Fitting an antibody to a bacterial ATPase

How can an antibody grip a surface where charged and oily groups sit side by side? This site on a bacterial ATPase mixes acidic, basic and amide side chains with aromatic and aliphatic ones. Covering the oily parts is favorable, but polar groups stripped of water need new partners. The binder is an antibody Fv, and every structure and binding effect described here is computed, with none measured.

The target sequence is: MNKIRQDFHIRASKETVFRALTDPILIEQWSESRAIMDSKIGTRFSLFNGYIIGQNIEIGLNEKIVQNWRARNWRQDSTVSMHLVKTAGGTKVELKQDGIPDAEYVSIQQGWNKFYLGKLQRYFGEARHL

The starting heavy and light chains are: VH: QVQLVQSGAEVKKPGSSVKVSCKASGYTFTDDVIHWVRQAPGQGLEWMGWILPSDGRTQYNEKFKGRVTITADKSTSTAYMELSSLRSEDTAVYYCARQEGTIWYWGQGTTVTVSS VL: DIQMTQSPSSLSASVGDRVTITCKASQNIWPFVAWYQQKPGKAPKSLISSANYLLSGVPSRFSGSGSGTDFTLTISSLQPEDFATYFCQQNLGLKMTFGQGTKVEIK

Here is the predicted structure of the unmutated complex.
Amino acid sequence: MNKIRQDFHIRASKETVFRALTDPILIEQWSESRAIMDSKIGTRFSLFNGYIIGQNIEIGLNEKIVQNWRARNWRQDSTVSMHLVKTAGGTKVELKQDGIPDAEYVSIQQGWNKFYLGKLQRYFGEARHL
Amino acid sequence: QVQLVQSGAEVKKPGSSVKVSCKASGYTFTDDVIHWVRQAPGQGLEWMGWILPSDGRTQYNEKFKGRVTITADKSTSTAYMELSSLRSEDTAVYYCARQEGTIWYWGQGTTVTVSS
Amino acid sequence: DIQMTQSPSSLSASVGDRVTITCKASQNIWPFVAWYQQKPGKAPKSLISSANYLLSGVPSRFSGSGSGTDFTLTISSLQPEDFATYFCQQNLGLKMTFGQGTKVEIK
């Protein structure tokens, strides 16, 4: 099993970033993919047209999101945590993911950068959303 | 066992409408998207649209926008596709499909024939 | 809309042959590609999701590969039951697109 530890720097407030990660209409806007999401503990979610599925297990409003999280039809969930930290230029998202199948590690790391938090970072970097 | 059972074959005249049903069982109907896909005789697969039954969100292929309506009835676990202003080129097999994660589970298909 | 161009449109092969079917997307969509098998008069059946993820119950002679815009379905040793039409499908955006299909026929 592999793990990811990576920071993303998003040019928006913690409140805006939290909404962008939990409001399915906003997720569809920046990801350009179907999202099923709720910011309530225990709710199931689906992202990127079902490529990612899971369950919200811990939610701190504007502070953190912790999820059971699997890509495709993995046999086991990984655990994803995203902590939101205010910075001078916006928000740092501290990503931690544990329990990634070794064969999936490269594709998941690339996906975080290309489709998920990296795309969210570019979304706010290309337009003024302040 | 997951099952998607579609309504029977239909013969329609040009200018009329058809409504195909897709009854789901063996899973929680509101959890997963239902797609509609058609296949004209000897042709490939053509995606028509999807619905998320939990909140009613839809997306449509622009080719059919204005003529196609996809709905779901949560109380009967049934999705519907209605195609209006039928033409002979709408003659096809119409499939519904449940998407669980990245995997599609297909109904048996409904043949719609449009002829004068 | 994302276009999926599949080639060849048909091919003839013998039992035991290695068969390769390709699909090109109009933009980078990796890994959001699926492959389906369809036999005459039947609904399509899922084979591969997410470019290279072999679905449960699908024989190991089937494999998917590719990156960026170029994707391949391979059958390492064709069997009699594999004569069918194969479709690629993109599922990146909010709207889905299929390739036109590849008919695999017995030589």

Numbering runs sequentially along each chain. Binder residues are marked heavy or light, and each mutant is compared with the parent sequence, the best design so far.

Light G93, in CDR-L3, hydrogen-bonds through its backbone to target N49. Does G93->K make a stronger binder, a weaker one, or no difference? No real difference is predicted, and the change is not kept. Lysine retains the backbone bond and forms a salt bridge with target E32, but it also lies near target K119, whose like charge may cancel the gain.

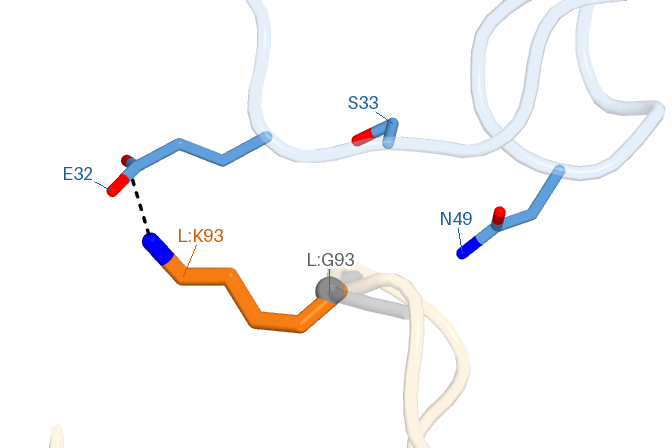
Light G93->K near target E32, S33 and N49, with the old side chain gray, the new one orange and target residues blue. In every panel, a dashed line is a polar contact in that particular model; the text goes by what most predictions agree on, which may be fewer bonds.

Light M96, in the same loop, only grazes target N49. Is the M96->Y mutant a stronger binder? No, it is predicted to be far weaker. Tyrosine rests against N49, but light L92 loses its backbone hydrogen bonds to target S33 and N49. The bulky ring probably nudges the loop out of register.

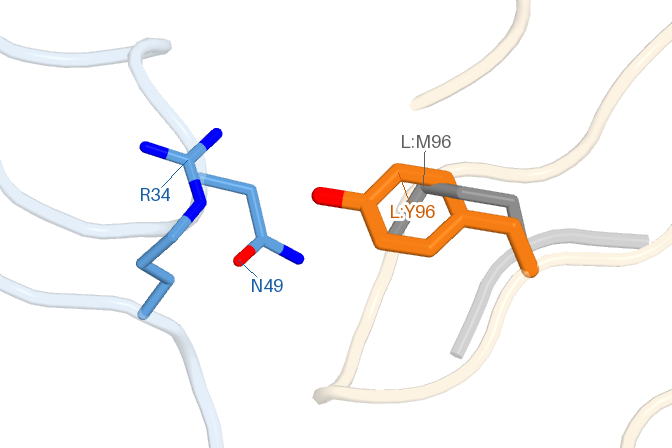
Light M96->Y beside target R34 and N49.

Heavy T102, in CDR-H3, hydrogen-bonds to target N73. Light L92 adds contact with target F115 to its backbone bonds, and light L94 lies against target S33 and R34. Do heavy T102->R, light L92->V and light L94->G together improve recognition? No, predicted recognition worsens sharply. The mutant has no reliable placement on the target. Trimming both leucines may remove support from CDR-L3, but no single change can be blamed.

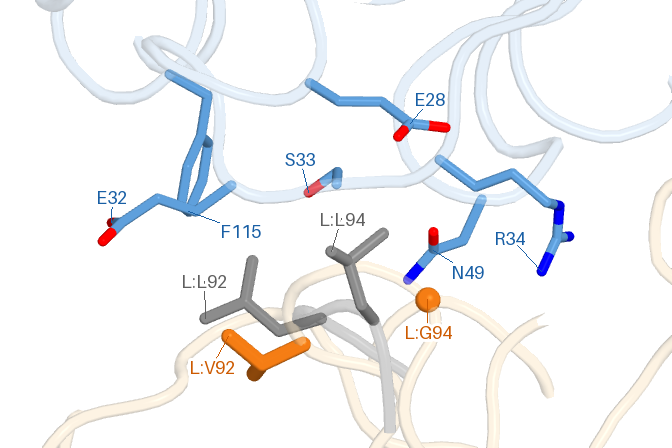
Light L92->V and L94->G laid onto the earlier design's pose, with target E28, E32, S33, R34, N49 and F115.

Heavy F29, in CDR-H1, makes no steady contact with the target. Does F29->D leave the target held more firmly? Yes, more firmly in the prediction, and this mutant becomes the parent sequence. The aspartate just reaches target R44, while heavy D31 gains contact with target I36 and heavy R57 with target I25. Light S50, N52 and Y53 lose their contacts with target R72. An acid near an arginine may help, as may a resettled loop, but these mixed shifts leave the cause uncertain.

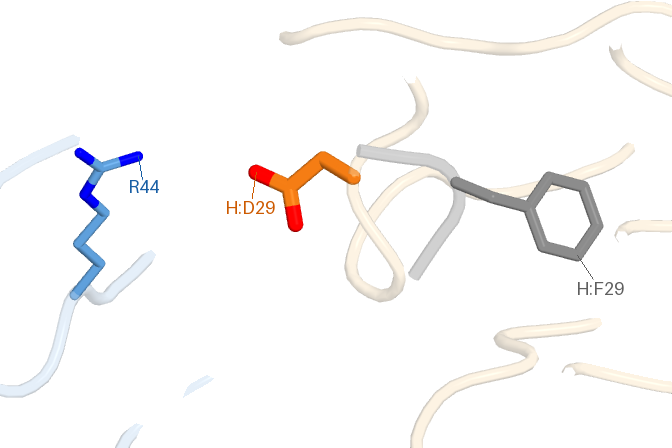
Heavy F29->D near target R44.

Light L94 now lies against target E28, E32, S33 and R34. Is binding better after L94->K, or not? It is predicted to be much worse. Despite its opposite charge, lysine only brushes the two glutamates. Heavy R57 also loses target I25, and light P31 loses target Y51. A flexible, charged chain seems a poor substitute for leucine's compact shape here.

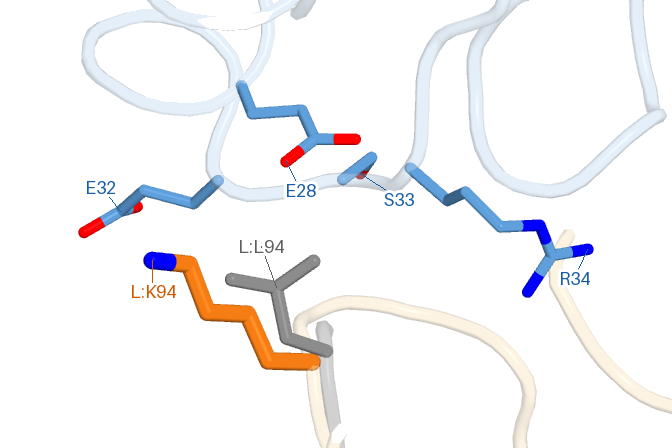
Light L94->K with target E28, E32, S33 and R34.

Heavy D31, in CDR-H1, sits against target I36. What is the likely effect of D31->L? A gain in binding is predicted, and the change joins the parent sequence. Leucine contacts target I36, R44, F45 and S46, although heavy R57 lets go of target I25. This partly oily patch probably suits a hydrocarbon better than a carboxylate, which is costly to strip of water.

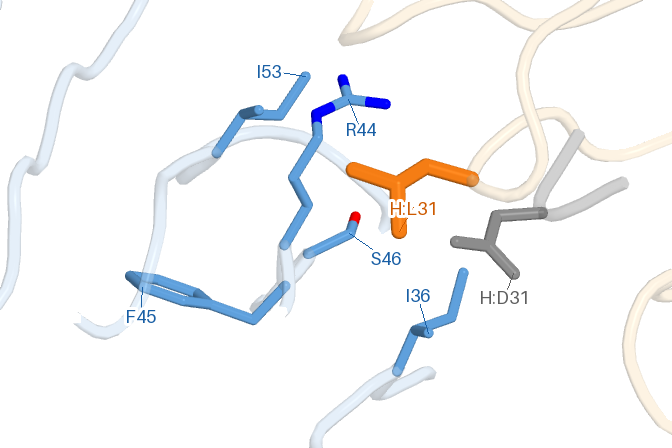
Heavy D31->L with target I36, R44, F45, S46 and I53.

In this parent sequence, light L94 touches target E28, E32 and S33. Should L94->A be sorted as stronger, weaker or unchanged? Weaker, by prediction. Alanine keeps only a faint contact with E32, and a new contact between heavy I103 and target N73 does not compensate. A methyl group appears too small to cover this surface.

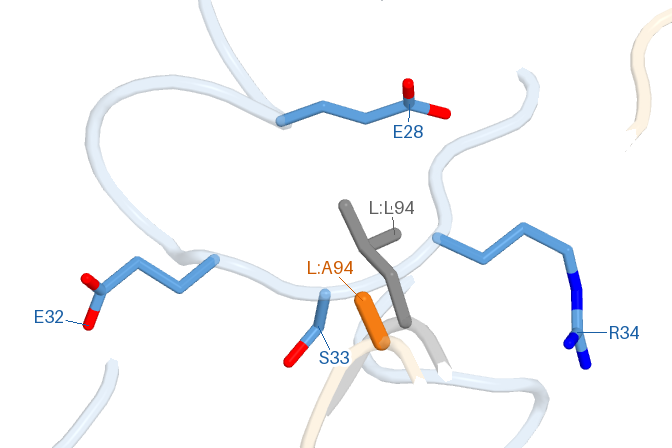
Light L94->A with target E28, E32, S33 and R34.

Heavy V33 rests on target R34, light S50 meets target Y51 and R72, and the backbone of light N91 bonds to target N49. Is a mutant with heavy V33->L, light S50->E and light N91->K a stronger binder? No, its predicted binding is far weaker, and no dependable bound arrangement emerges. Larger side chains, two of them charged, may crowd close contacts, though their separate effects are unknown.

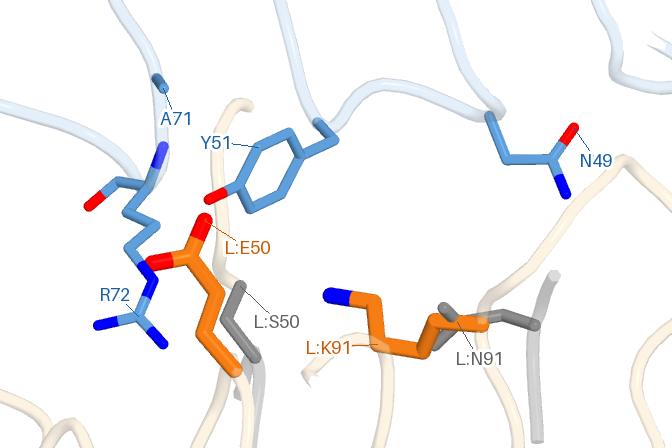
Light S50->E and N91->K laid onto the earlier design's pose, with target N49, Y51, A71 and R72.

Heavy H35, at the end of CDR-H1, makes only glancing contact with target R34. Does H35->R improve recognition? No, recognition is predicted to be far worse, and the antibody's position on the target becomes uncertain. A long, positive side chain could both crowd and repel R34, which heavy V33, W50 and Q99 surround in the starting design.

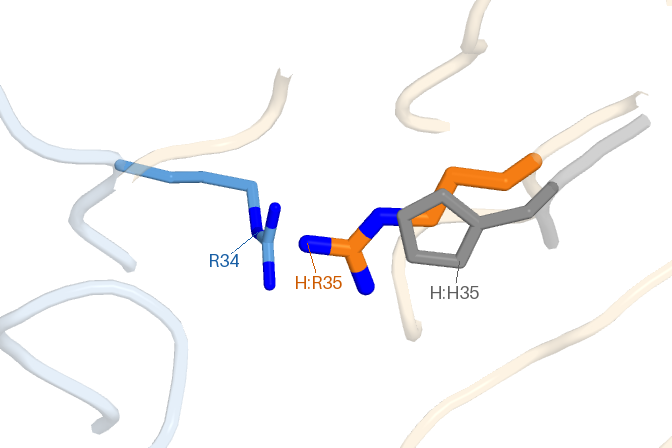
Heavy H35->R laid onto the earlier design's pose, beside target R34.

Heavy L52, in CDR-H2, touches target I36, heavy T102 now touches target Y51, and light F32, in CDR-L1, lies against target F48, Y51 and F115. Do heavy L52->I, heavy T102->G and light F32->L give a firmer hold? Yes, the modelled hold is firmer, and all three enter the parent sequence. Isoleucine reaches target R34 as well as I36, glycine skims target G50, and leucine retains only Y51. Light W30 gains target F48 and Y51 while losing its side-by-side contact with target S107, and light N28 trades a hydrogen bond to target K114 for contact with F115. Smaller neighbors may let the tryptophan settle onto the aromatic patch, but the credit belongs to the group.

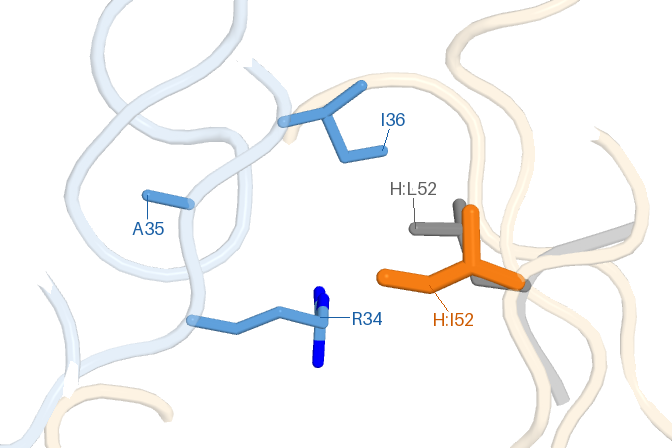
Heavy L52->I with target R34, A35 and I36.

Light N52, in CDR-L2, hydrogen-bonds to target R72. Is binding better after N52->S? It is predicted to be about the same, so the parent sequence stands. The shorter serine makes no steady target contact. The lost bond is probably worth little, perhaps because water can replace it.

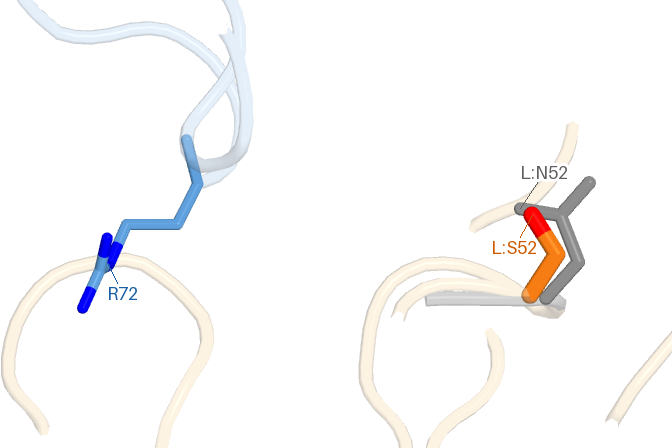
Light N52->S near target R72.

Heavy T30, in CDR-H1, lightly brushes target I36 and R44. What is T30->R likely to do? No real change in binding is predicted, and threonine stays. Arginine forms a salt bridge with target D38 and a hydrogen bond to the backbone of R44. The cost of immobilizing and dehydrating a long side chain may offset these gains.

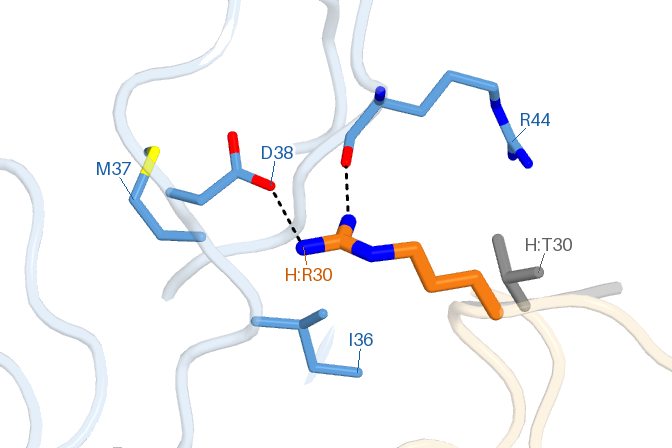
Heavy T30->R with target I36, M37, D38 and R44.

Light L94 now contacts target E28, E32, S33 and R34, and shares a backbone-to-backbone hydrogen bond with E32. Does L94->V count as stronger, weaker or unchanged? Predicted binding is essentially unchanged, and leucine stays. Valine keeps all of this except the R34 contact, while heavy Q59 gains a hydrogen bond to E28. A slightly smaller branched hydrocarbon seems sufficient.

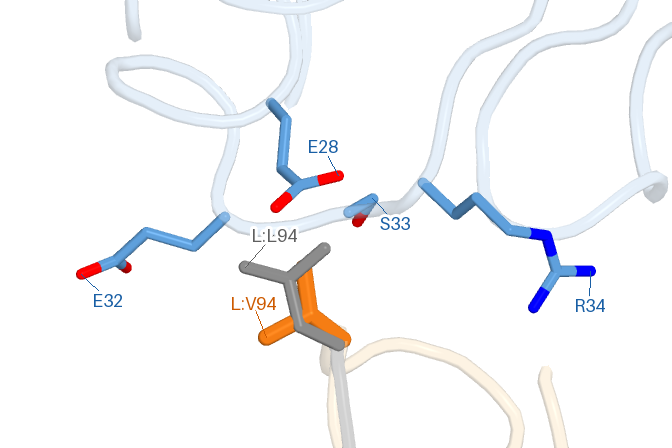
Light L94->V with target E28, E32, S33 and R34.

Light G93 still bonds through its backbone to target N49. Is the G93->S mutant a stronger binder? No, it is expected to bind about as well and is not adopted. Serine preserves the bond, as lysine did, suggesting that the main chain does the work here.

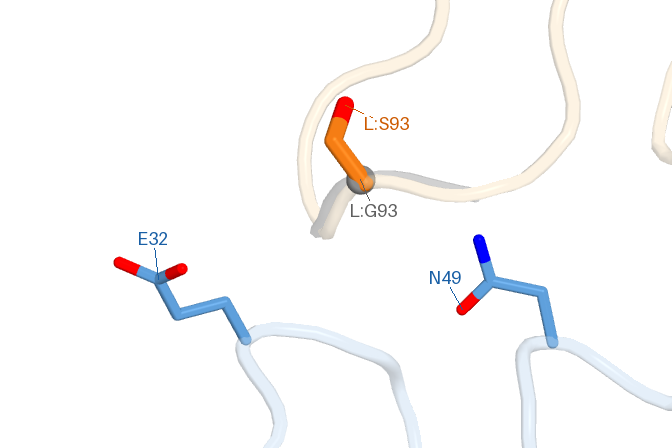
Light G93->S near target E32 and N49.

Heavy R57, in CDR-H2, touches target P24, forms a salt bridge with target E28 and hydrogen-bonds to the backbone of target A35. Does R57->F improve recognition? No, predicted recognition falls steeply. Phenylalanine finds no steady contact, and the antibody shifts on the target. The ring offers neither charge nor a hydrogen-bond donor, so the change probably removes an anchor.

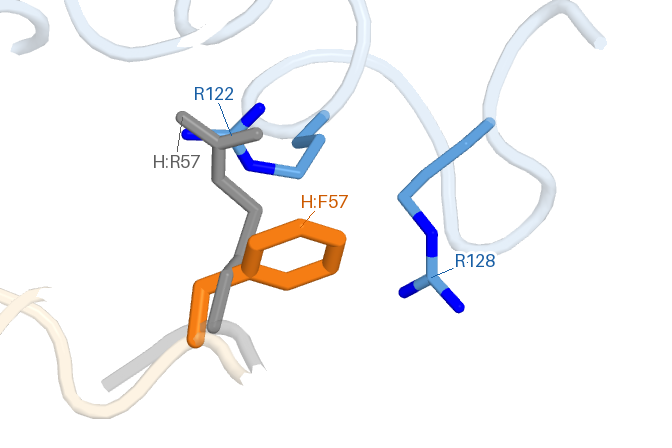
Heavy R57->F, with the old binder laid onto the new pose and target R122 and R128 drawn.

Light L94 still spans target E28, E32, S33 and R34 and bonds to the E32 backbone. Does L94->F hold the target more firmly? No, less firmly in the prediction, so leucine remains. Phenylalanine keeps those contacts, but heavy R57 loses target P24. The contacts explain little, though the larger ring may subtly strain the fit.

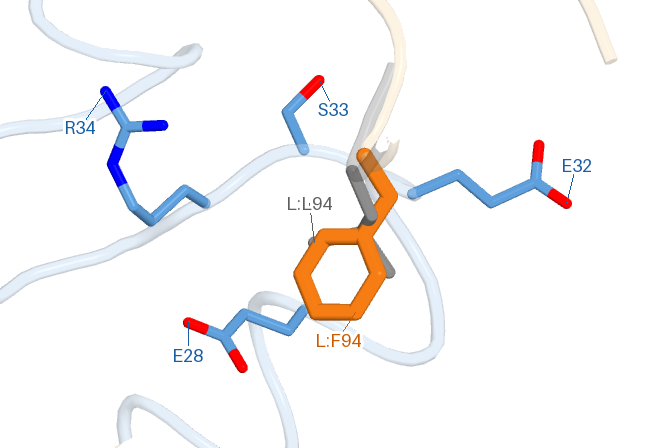
Light L94->F with target E28, E32, S33 and R34.

Which design comes out best? It carries heavy F29->D, D31->L, L52->I and T102->G with light F32->L, and is predicted to bind far better than the start. In its confidently modelled interface, heavy D29 forms a salt bridge with target R44.

Its sequences are: VH: QVQLVQSGAEVKKPGSSVKVSCKASGYTDTLDVIHWVRQAPGQGLEWMGWIIPSDGRTQYNEKFKGRVTITADKSTSTAYMELSSLRSEDTAVYYCARQEGGIWYWGQGTTVTVSS VL: DIQMTQSPSSLSASVGDRVTITCKASQNIWPLVAWYQQKPGKAPKSLISSANYLLSGVPSRFSGSGSGTDFTLTISSLQPEDFATYFCQQNLGLKMTFGQGTKVEIK

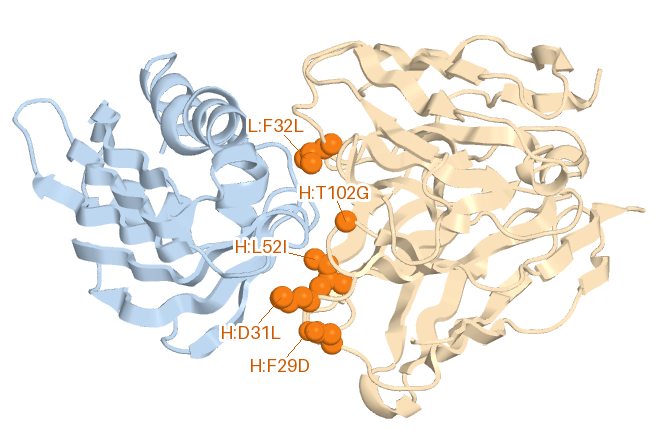
The whole final complex, with the target pale blue, the binder pale orange and side chains that differ from the start as orange spheres.

What does this target want from a binder? The predictions favor arginine at heavy 57 to engage target E28 and A35, leucine at heavy 31 against target I36 and F45, and aspartate at heavy 29 near target R44. At light 94 they favor a medium, branched hydrocarbon, leucine or valine, over alanine, lysine or phenylalanine. The backbone of light 91 to 93 holds target N49, and light W30 covers target F48, Y51 and F115. Heavy I52, heavy G102 and light L32 are favored as a set.

The predictions argue against arginine at heavy 35 beside target R34, and against tyrosine at light 96 beside target N49. The new salt bridges from light 93 and heavy 30 bring no predicted benefit, so preserving the close fit appears to matter more than adding charged pairs.